A nanobody for the LexA repressor DNA-binding domain, one change at a time

The target is the LexA repressor DNA-binding domain-containing protein, and the binder is a nanobody whose residues are numbered sequentially along the chain shown.

Target sequence: MAQSTVRPKNYTDEMVTTMHTQYTANPTRETVDELAEQFGKSVRSIIAKLSREGIYVAQPRVTKTGEPVVRKAELVSQLNEHFGEEFPTLIKASKVDLQNLLDAIS

Starting nanobody: QVKLEESGGGLVQAGRSLRLSCAASEHLSSFILMGWFRQAPGKERESVAVITIRGGRTSYADSVKGRFTISRDNAKKTLYLQMNSLKPEDTAVYYCAAVRLGPRLTWSWGQGTQVTVSS

This is the structural model for those sequences.
Amino acid sequence: MAQSTVRPKNYTDEMVTTMHTQYTANPTRETVDELAEQFGKSVRSIIAKLSREGIYVAQPRVTKTGEPVVRKAELVSQLNEHFGEEFPTLIKASKVDLQNLLDAIS
Amino acid sequence: QVKLEESGGGLVQAGRSLRLSCAASEHLSSFILMGWFRQAPGKERESVAVITIRGGRTSYADSVKGRFTISRDNAKKTLYLQMNSLKPEDTAVYYCAAVRLGPRLTWSWGQGTQVTVSS
């Protein structure tokens, strides 16, 4: 008897149920990472499957350091206001460096 | 590596004045900001006075406003702190600091100069 008529699914029905339950309860990148580890799948595979299921929530765009760009602009604005002087290149510094500068001079 | 060297500290009676100097090993225009910080025994380091290098804008701690004046001489590559009407609570190690914006924001610190104000 041939076994070629049934092909294993990349995601089982049980896995899909788990993905729906866990992701809709907490639609964050942390949940994606947990699912990837639990299922032995790549993060890209998990995201693609969540998208095909129609439940994926796109994550906010982040800087190369993982922080929102808008937050750095706010820190630069605070420094500009503190001195009454514009620092047009400070946006290139990391958020941590900008926060440390604000903390040191406050 | 930038070097900052403080001088002008010492023992002084309350009500008198001192002027601190900080000699930099390179032109001040390489920094976006310079300042004086101080640390008294058992206390956290605090900002005393800062100046923006491009615009010359200054900021002072409330405890020193009207008594201390920060300034610089670009030709001499030197930062100054004029400290008038000194009080015992001004007793601390005073540090010169400079901030550079390069590939990342970096701090350079001097080794500090002791200021002791006796009553």

No laboratory measurements lie behind what follows; the structures and the effects on binding are all computational predictions.

The first variant carried the change L33S in CDR1 of the nanobody. Its predicted binding was weaker than that of the starting design, which therefore stayed as the current lead. Neither L33 nor S33 came with a trustworthy placement on the target, so no contact can be said to have been lost. The swap trades a greasy side chain for a small polar one, and a loss of nonpolar surface may be part of the reason.

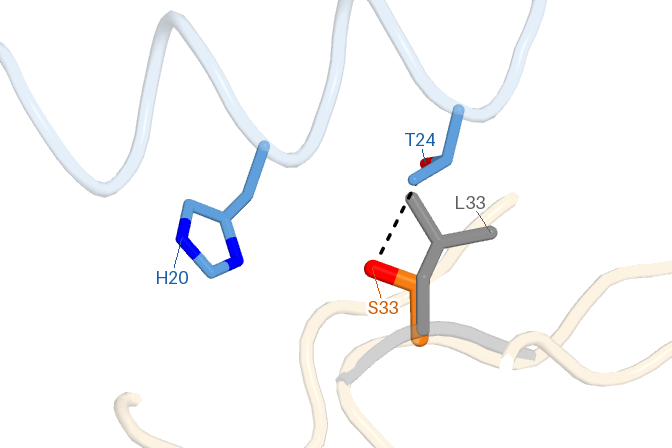
Close-up of L33S, with the old binder laid onto the new pose: old side chain gray, new one orange, and the target's H20 and T24 blue. Throughout, dashed lines are the polar contacts of just the one model drawn; some don't hold up in repeat predictions, and the text doesn't count them.

Next came T52Y, in CDR2, again made from the starting design. The prediction was for weaker binding, and the lead did not change. Here a small side chain with a hydroxyl gave way to a large aromatic one that also has a hydroxyl. The added bulk may have been hard to accommodate, but that is a guess: the model could not settle where either version sits on the target, so the contacts explain nothing.

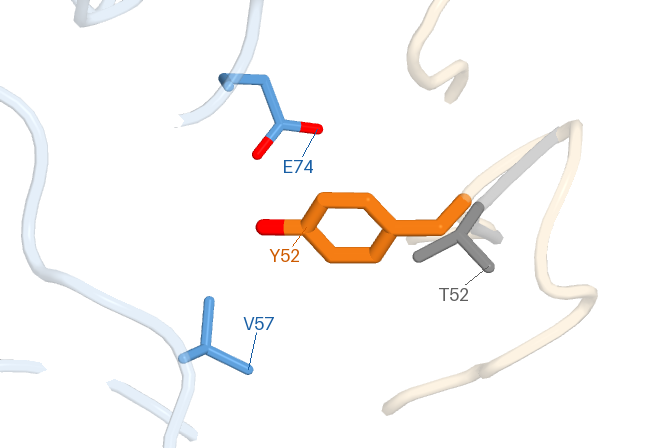
Close-up of T52Y, with the old binder laid onto the new pose and the target's V57 and E74 drawn.

The following variant put threonine in place of leucine in CDR3: L105T. Weaker predicted binding was the result, and the starting design was kept. Threonine is smaller than leucine and partly polar, so it offers less greasy surface to a partner. That could account for the drop, although once more neither the old nor the new residue had a dependable position against the target.

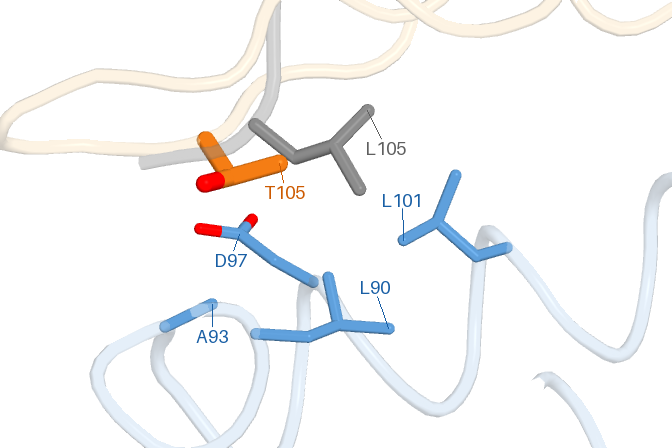
Close-up of L105T, with the target's L90, A93, D97 and L101 drawn.

L101M, also in CDR3, was then tried on the starting design. Predicted binding became stronger, and this variant took over as the current lead. L101 had no reliable placement beforehand, whereas M101 was modelled resting against K92 and A93 of the target. Methionine is about as greasy as leucine but longer and more flexible, which may help it lie along both the lysine's carbon chain and the small alanine.

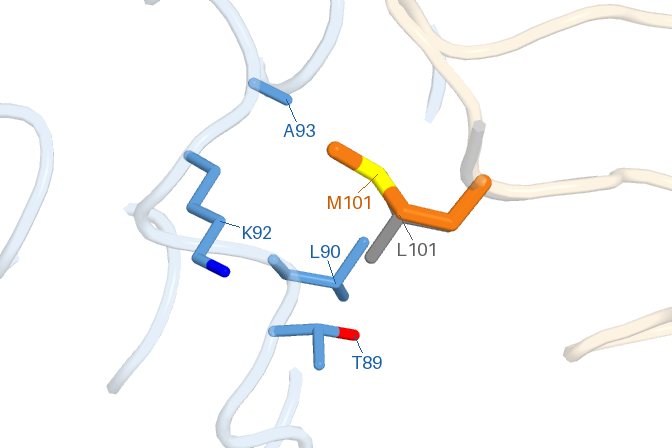
Close-up of L101M, with the target's T89, L90, K92 and A93 drawn.

With M101 in place, the next change was S59V in CDR2. It was predicted to bind more weakly, so the lead kept its serine. In the lead, S59 made a hydrogen bond to the target's H82 and touched both H82 and F83. With V59 the model no longer gave a dependable arrangement. Valine cannot form a side-chain hydrogen bond, and losing the one to H82 is a likely contributor.

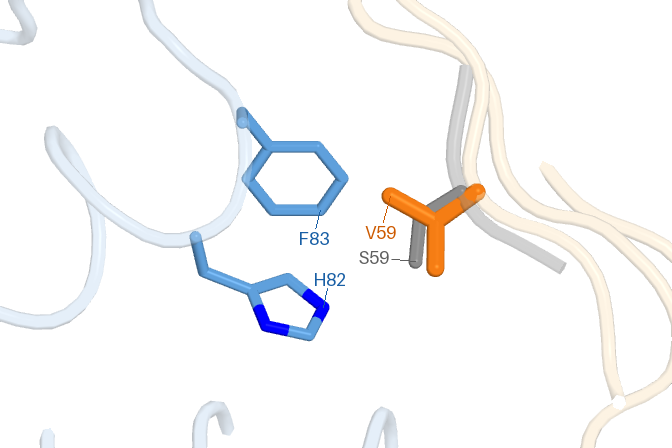
Close-up of S59V, with the target's H82 and F83 drawn.

CDR1 was revisited with L33F, built on the M101 lead. This gave stronger predicted binding, and the variant became the current lead. L33 had lain against F83, F87 and L101 of the target; F33 kept all three and added L90. The neighbors shifted too: M101 gained contact with T89, while R57 lost E85, and L105 lost both its contact with L90 and a hydrogen bond from its backbone to D97. A larger aromatic ring probably fills this greasy, phenylalanine-rich patch better, and on balance the gain outweighed the losses.

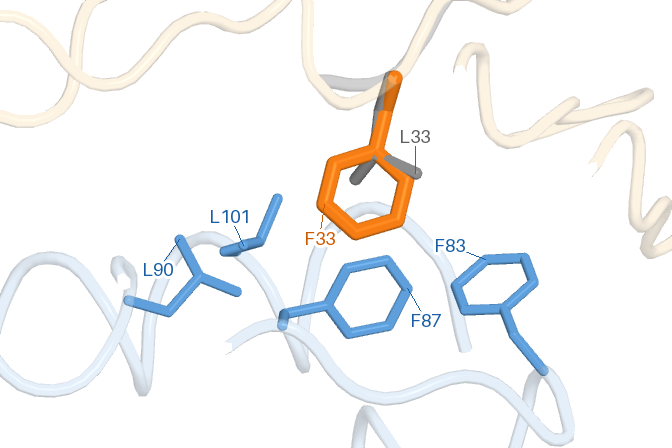
Close-up of L33F, with the target's F83, F87, L90 and L101 drawn.

The next variant changed a CDR2 arginine to glutamine, R57Q. Predicted binding was much weaker, and the lead was unchanged. R57 had touched F83, and its side chain had made a hydrogen bond to the backbone of G84. Glutamine is also polar but shorter and uncharged, so it may not replace that pair of contacts. Since Q57 had no reliable placement, its own contacts cannot be read.

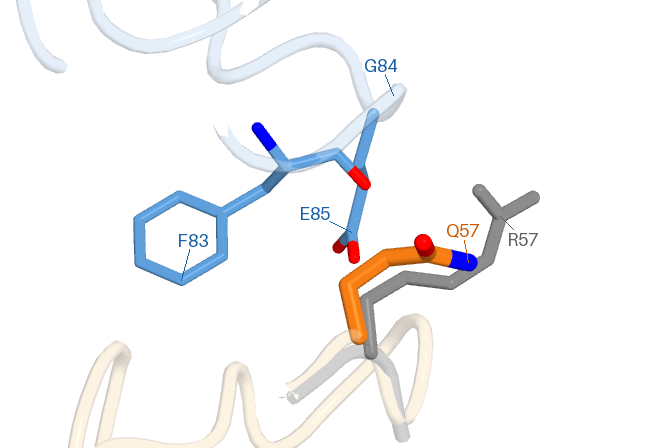
Close-up of R57Q, with the variant laid onto the earlier design's pose and the target's F83, G84 and E85 drawn.

M101D followed, placing an acidic residue at the CDR3 position that now held methionine. It was predicted to bind much more weakly and was not carried forward. M101 had rested against T89, K92 and A93; D101 only grazed T89, though L105 picked up contact with L90. Aspartate is short and charged, a poor stand-in for a long greasy side chain. Even with a lysine of opposite charge close by, no salt bridge appeared in the model.

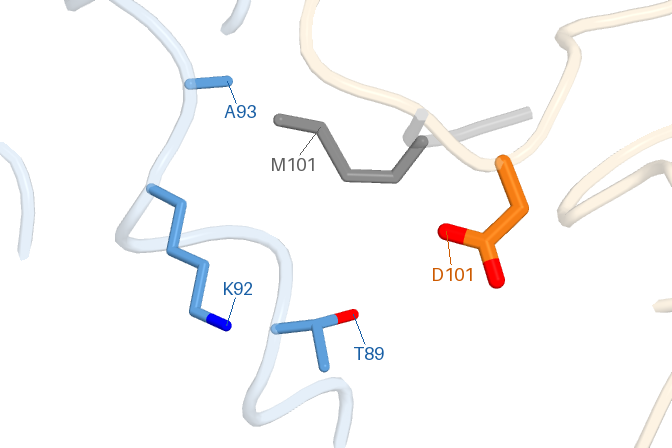
Close-up of M101D, with the target's T89, K92 and A93 drawn.

L105 came up again, this time as L105K. Much weaker binding was predicted, and the leucine stayed. In the lead, L105 nestled against A93, D97 and L101 of the target. K105 had no trustworthy position. Lysine's charge might have suited D97, but it sits poorly beside A93 and L101, and the likely cost of placing a charge among nonpolar neighbors fits the result.

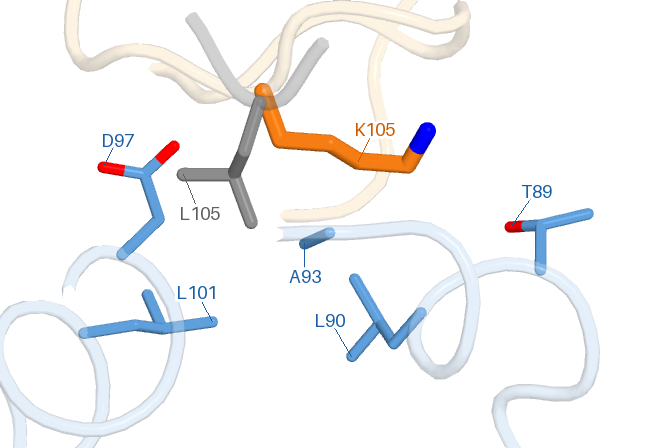
Close-up of L105K, with the variant laid onto the earlier design's pose and the target's T89, L90, A93, D97 and L101 drawn.

At position 52 in CDR2, the change was T52I. The outcome was much weaker predicted binding, so the lead stood. T52 had been in contact with F83, E85 and F87, and had also made a hydrogen bond to E85. Isoleucine is greasier and could in principle suit the two phenylalanines, but it has no hydroxyl to offer the glutamate. That loss is the plainest explanation, though the variant had no dependable pose to confirm it.

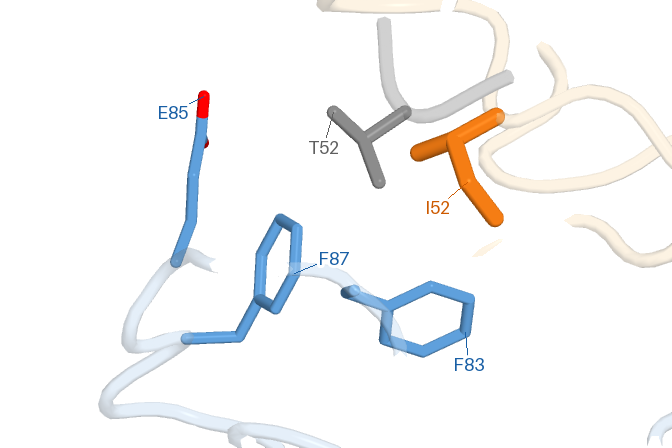
Close-up of T52I, with the target's F83, E85 and F87 drawn.

Then leucine 105 was exchanged for another greasy residue, in L105M. Predicted binding was again much weaker, and the lead was retained. M105 kept A93 and gained L90, and its backbone made a hydrogen bond to D97, but it no longer lay against D97 or L101. T106 gained contact with D97. Elsewhere, I32 lost L90, and M101 lost T89 and K92. The longer, more flexible side chain seems to have disturbed its surroundings, so being greasy was not enough here.

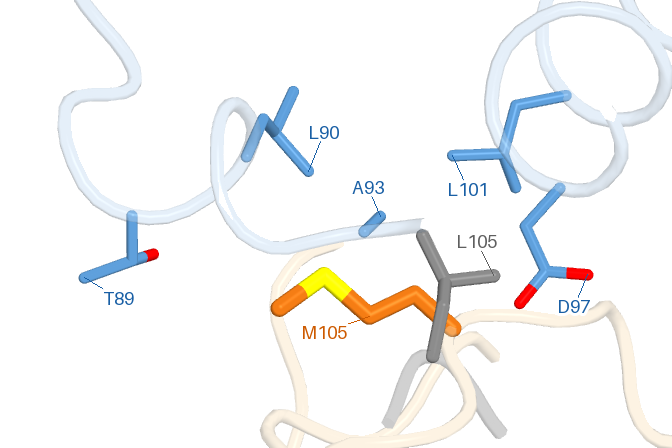
Close-up of L105M, with the target's T89, L90, A93, D97 and L101 drawn.

V50M, in CDR2, replaced a compact side chain with a longer one. The variant was predicted to bind much more weakly, and V50 was kept. Both residues touched the same two target residues, F83 and I105, so the listed contacts do not explain so large a drop. Methionine's extra length may fit badly in a space that valine fills, but nothing in the contacts shows it.

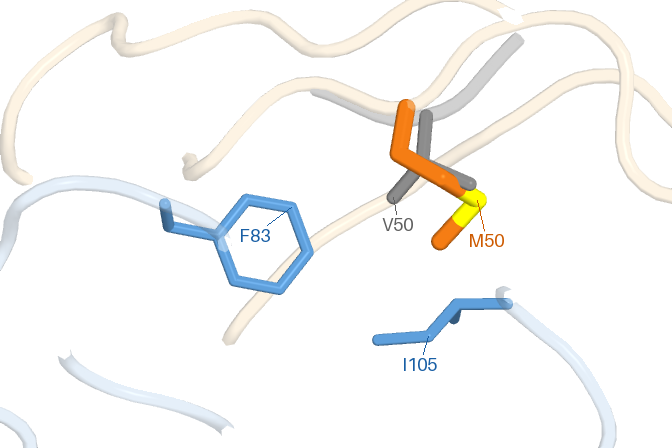
Close-up of V50M, with the target's F83 and I105 drawn.

The next change, S59L, returned to the CDR2 serine. Predicted binding fell sharply, leaving the lead as it was. S59 had a hydrogen bond to H82 and contact with both H82 and F83. L59 held on to F83 only. Leucine brings more greasy surface but no polar group, which suggests that the link to H82 counts for more at this spot than extra bulk against the phenylalanine.

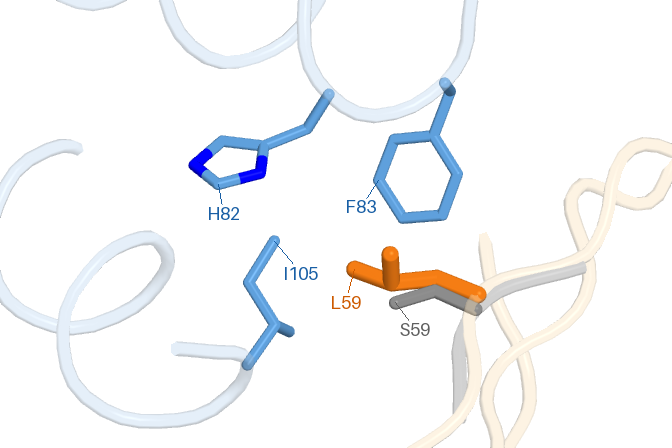
Close-up of S59L, with the target's H82, F83 and I105 drawn.

S59R tested a long, charged side chain at the same place. Predicted binding was about the same as the lead's, and the serine was kept. R59 still touched H82 and F83 and still made a hydrogen bond to H82, with a further one from its side chain to the H82 backbone. Away from the change, S47 lost its contact with I105. Arginine can keep the polar link to H82, which may be why it was tolerated despite its size.

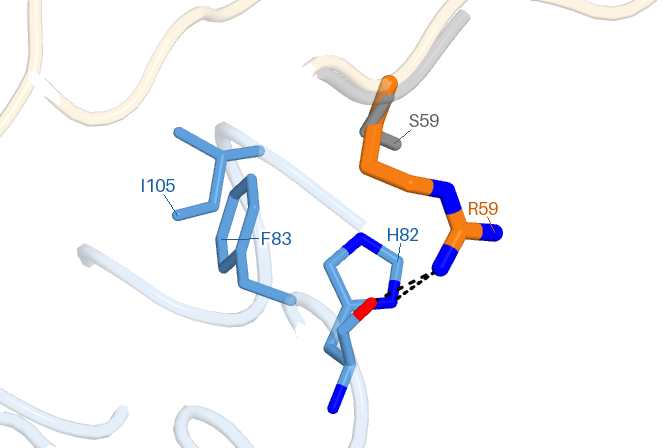
Close-up of S59R, with the target's H82, F83 and I105 drawn.

F33I took the CDR1 aromatic back to a branched aliphatic residue. The result was much weaker predicted binding, and F33 remained in the lead. F33 had been in contact with F83, F87, L90 and L101, while I33 had no reliable placement at all. Isoleucine is greasy but smaller and lacks the flat ring, so it probably covers this patch less fully.

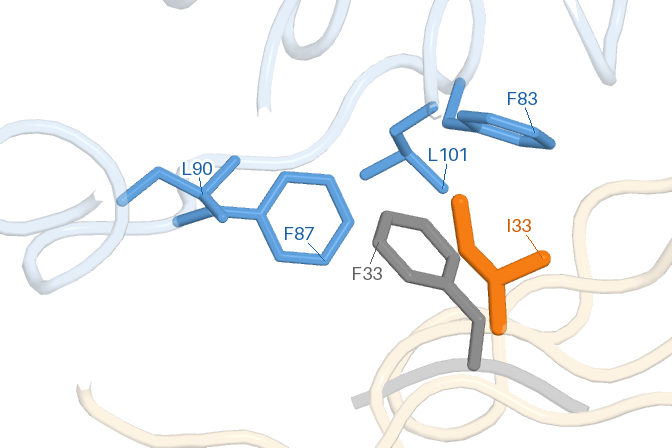
Close-up of F33I, with the target's F83, F87, L90 and L101 drawn.

In CDR2, R57N was made from the lead that carried F33 and M101. It was predicted to bind more strongly and became the current lead. R57 had touched F83 and reached the backbone of G84 with a side-chain hydrogen bond. N57 kept F83 but made its hydrogen bond to E85 instead. A short amide seems to suit this spot. Glutamine has the same amide on a chain one carbon longer and did far worse, so length may matter, but the contacts do not settle why the two differ so much.

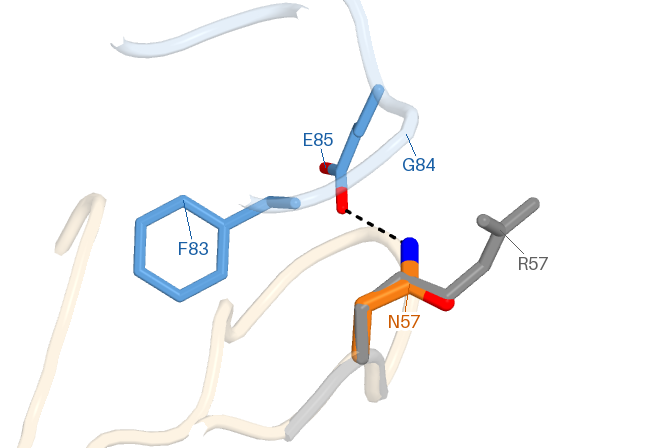
Close-up of R57N, with the target's F83, G84 and E85 drawn.

P103D altered a CDR3 residue that had no lasting contact with the target. Predicted binding was weaker, and the lead, now with N57, kept its proline. D103 came only to the edge of A93 and D97. L105 gained L90 and a hydrogen bond from its backbone to D97, but I32 and F33 both lost L90, and M101 lost T89. Placing a negative charge near the target's own acidic D97 is unfavorable, and that may have contributed.

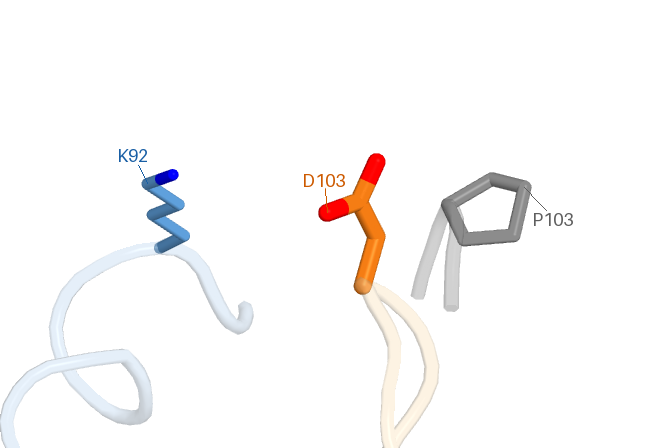
Close-up of P103D, with the target's K92 drawn.

The next variant was L105S, which put a small polar residue at the CDR3 leucine. Its predicted binding was much weaker, so the lead was not replaced. L105 had been seated against A93, D97 and L101; S105 could not be placed with any confidence. Serine has too little nonpolar surface to stand in for leucine, the most likely reason for the drop.

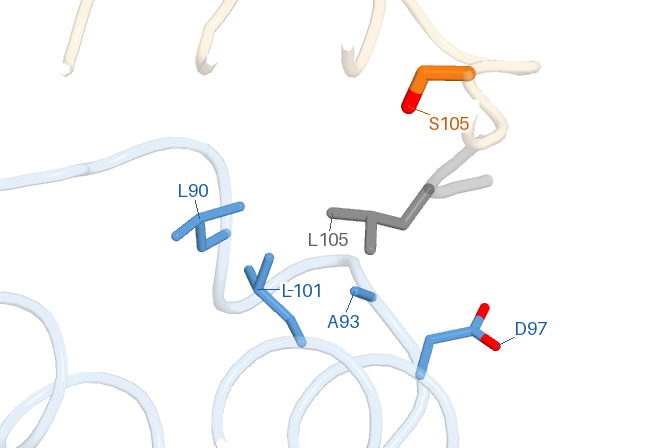
Close-up of L105S, with the variant laid onto the earlier design's pose and the target's L90, A93, D97 and L101 drawn.

R100S, also in CDR3, removed a long positively charged side chain. Predicted binding was essentially unchanged, and the lead was kept. Neither R100 nor S100 held any lasting contact with the target, which fits the small effect. Around them, V99 gained contact with L101, while S47 lost I105 and L105 lost L101.

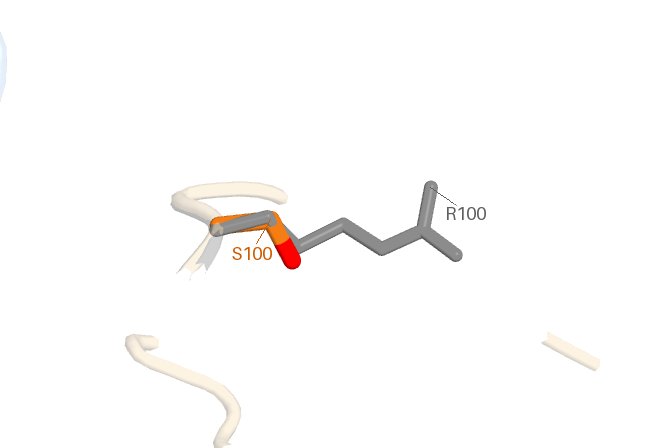
Close-up of R100S, where no target residue is near enough to be drawn.

That was the final trial, and the best design overall is the lead that came through it, which differs from the starting nanobody by L33F, R57N and L101M. Its predicted binding is much stronger than the starting design's, and its modelled interface is held with moderate confidence.

Final nanobody: QVKLEESGGGLVQAGRSLRLSCAASEHLSSFIFMGWFRQAPGKERESVAVITIRGGNTSYADSVKGRFTISRDNAKKTLYLQMNSLKPEDTAVYYCAAVRMGPRLTWSWGQGTQVTVSS

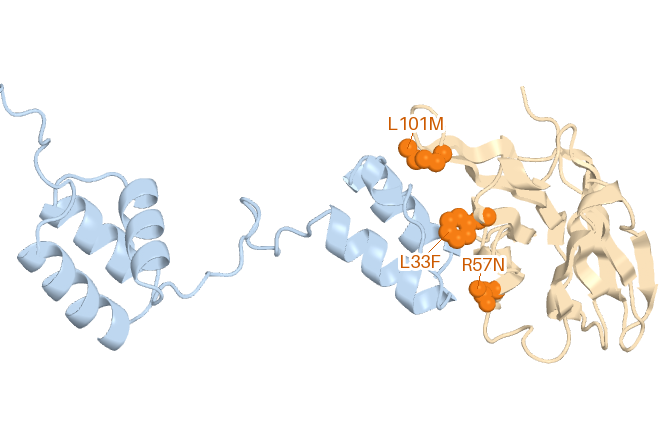
The whole final complex, with the target pale blue, the binder pale orange, and the side chains that differ from the start shown as orange spheres.

What the predictions favor is a mostly greasy contact surface with a few well-placed polar links. The center is binder position 33, facing the target's F83, F87, L90 and L101. It wants a large aromatic: phenylalanine was predicted to beat leucine, and both serine and isoleucine lost ground.

Position 105 wants leucine specifically. Threonine, lysine, methionine and serine were all predicted to be worse, so neither polarity nor a longer greasy chain is a safe substitute beside A93, D97 and L101. Position 101 favors methionine, lying along T89, K92 and A93; aspartate should be avoided there, even with K92 nearby.

On the CDR2 side, polar groups matter. Position 59 should keep a side chain able to hydrogen-bond to H82: serine and arginine were predicted to be about equal, while valine and leucine were worse. Position 52 favors threonine, which touches F83 and F87 and bonds to E85; tyrosine and isoleucine both did worse, though the tyrosine result came before any reliable pose existed. Position 57 favors asparagine, with its link to E85, over arginine, and glutamine is best avoided. Valine at 50 is worth keeping against F83 and I105, although the harm from methionine is unexplained.

Proline at 103 is better left alone, and a negative charge near D97 looks unwise. Position 100 appears free to vary, at least to serine. The final model also shows R104 in a salt bridge with D97, W107 against L101 and A104, I32 against F87 and L90, and the G55 backbone hydrogen-bonded to E85. None of these was varied, so their importance is only suggested. Several losing variants also had no dependable pose, so their outcomes say more about which side chains to avoid than about exactly why.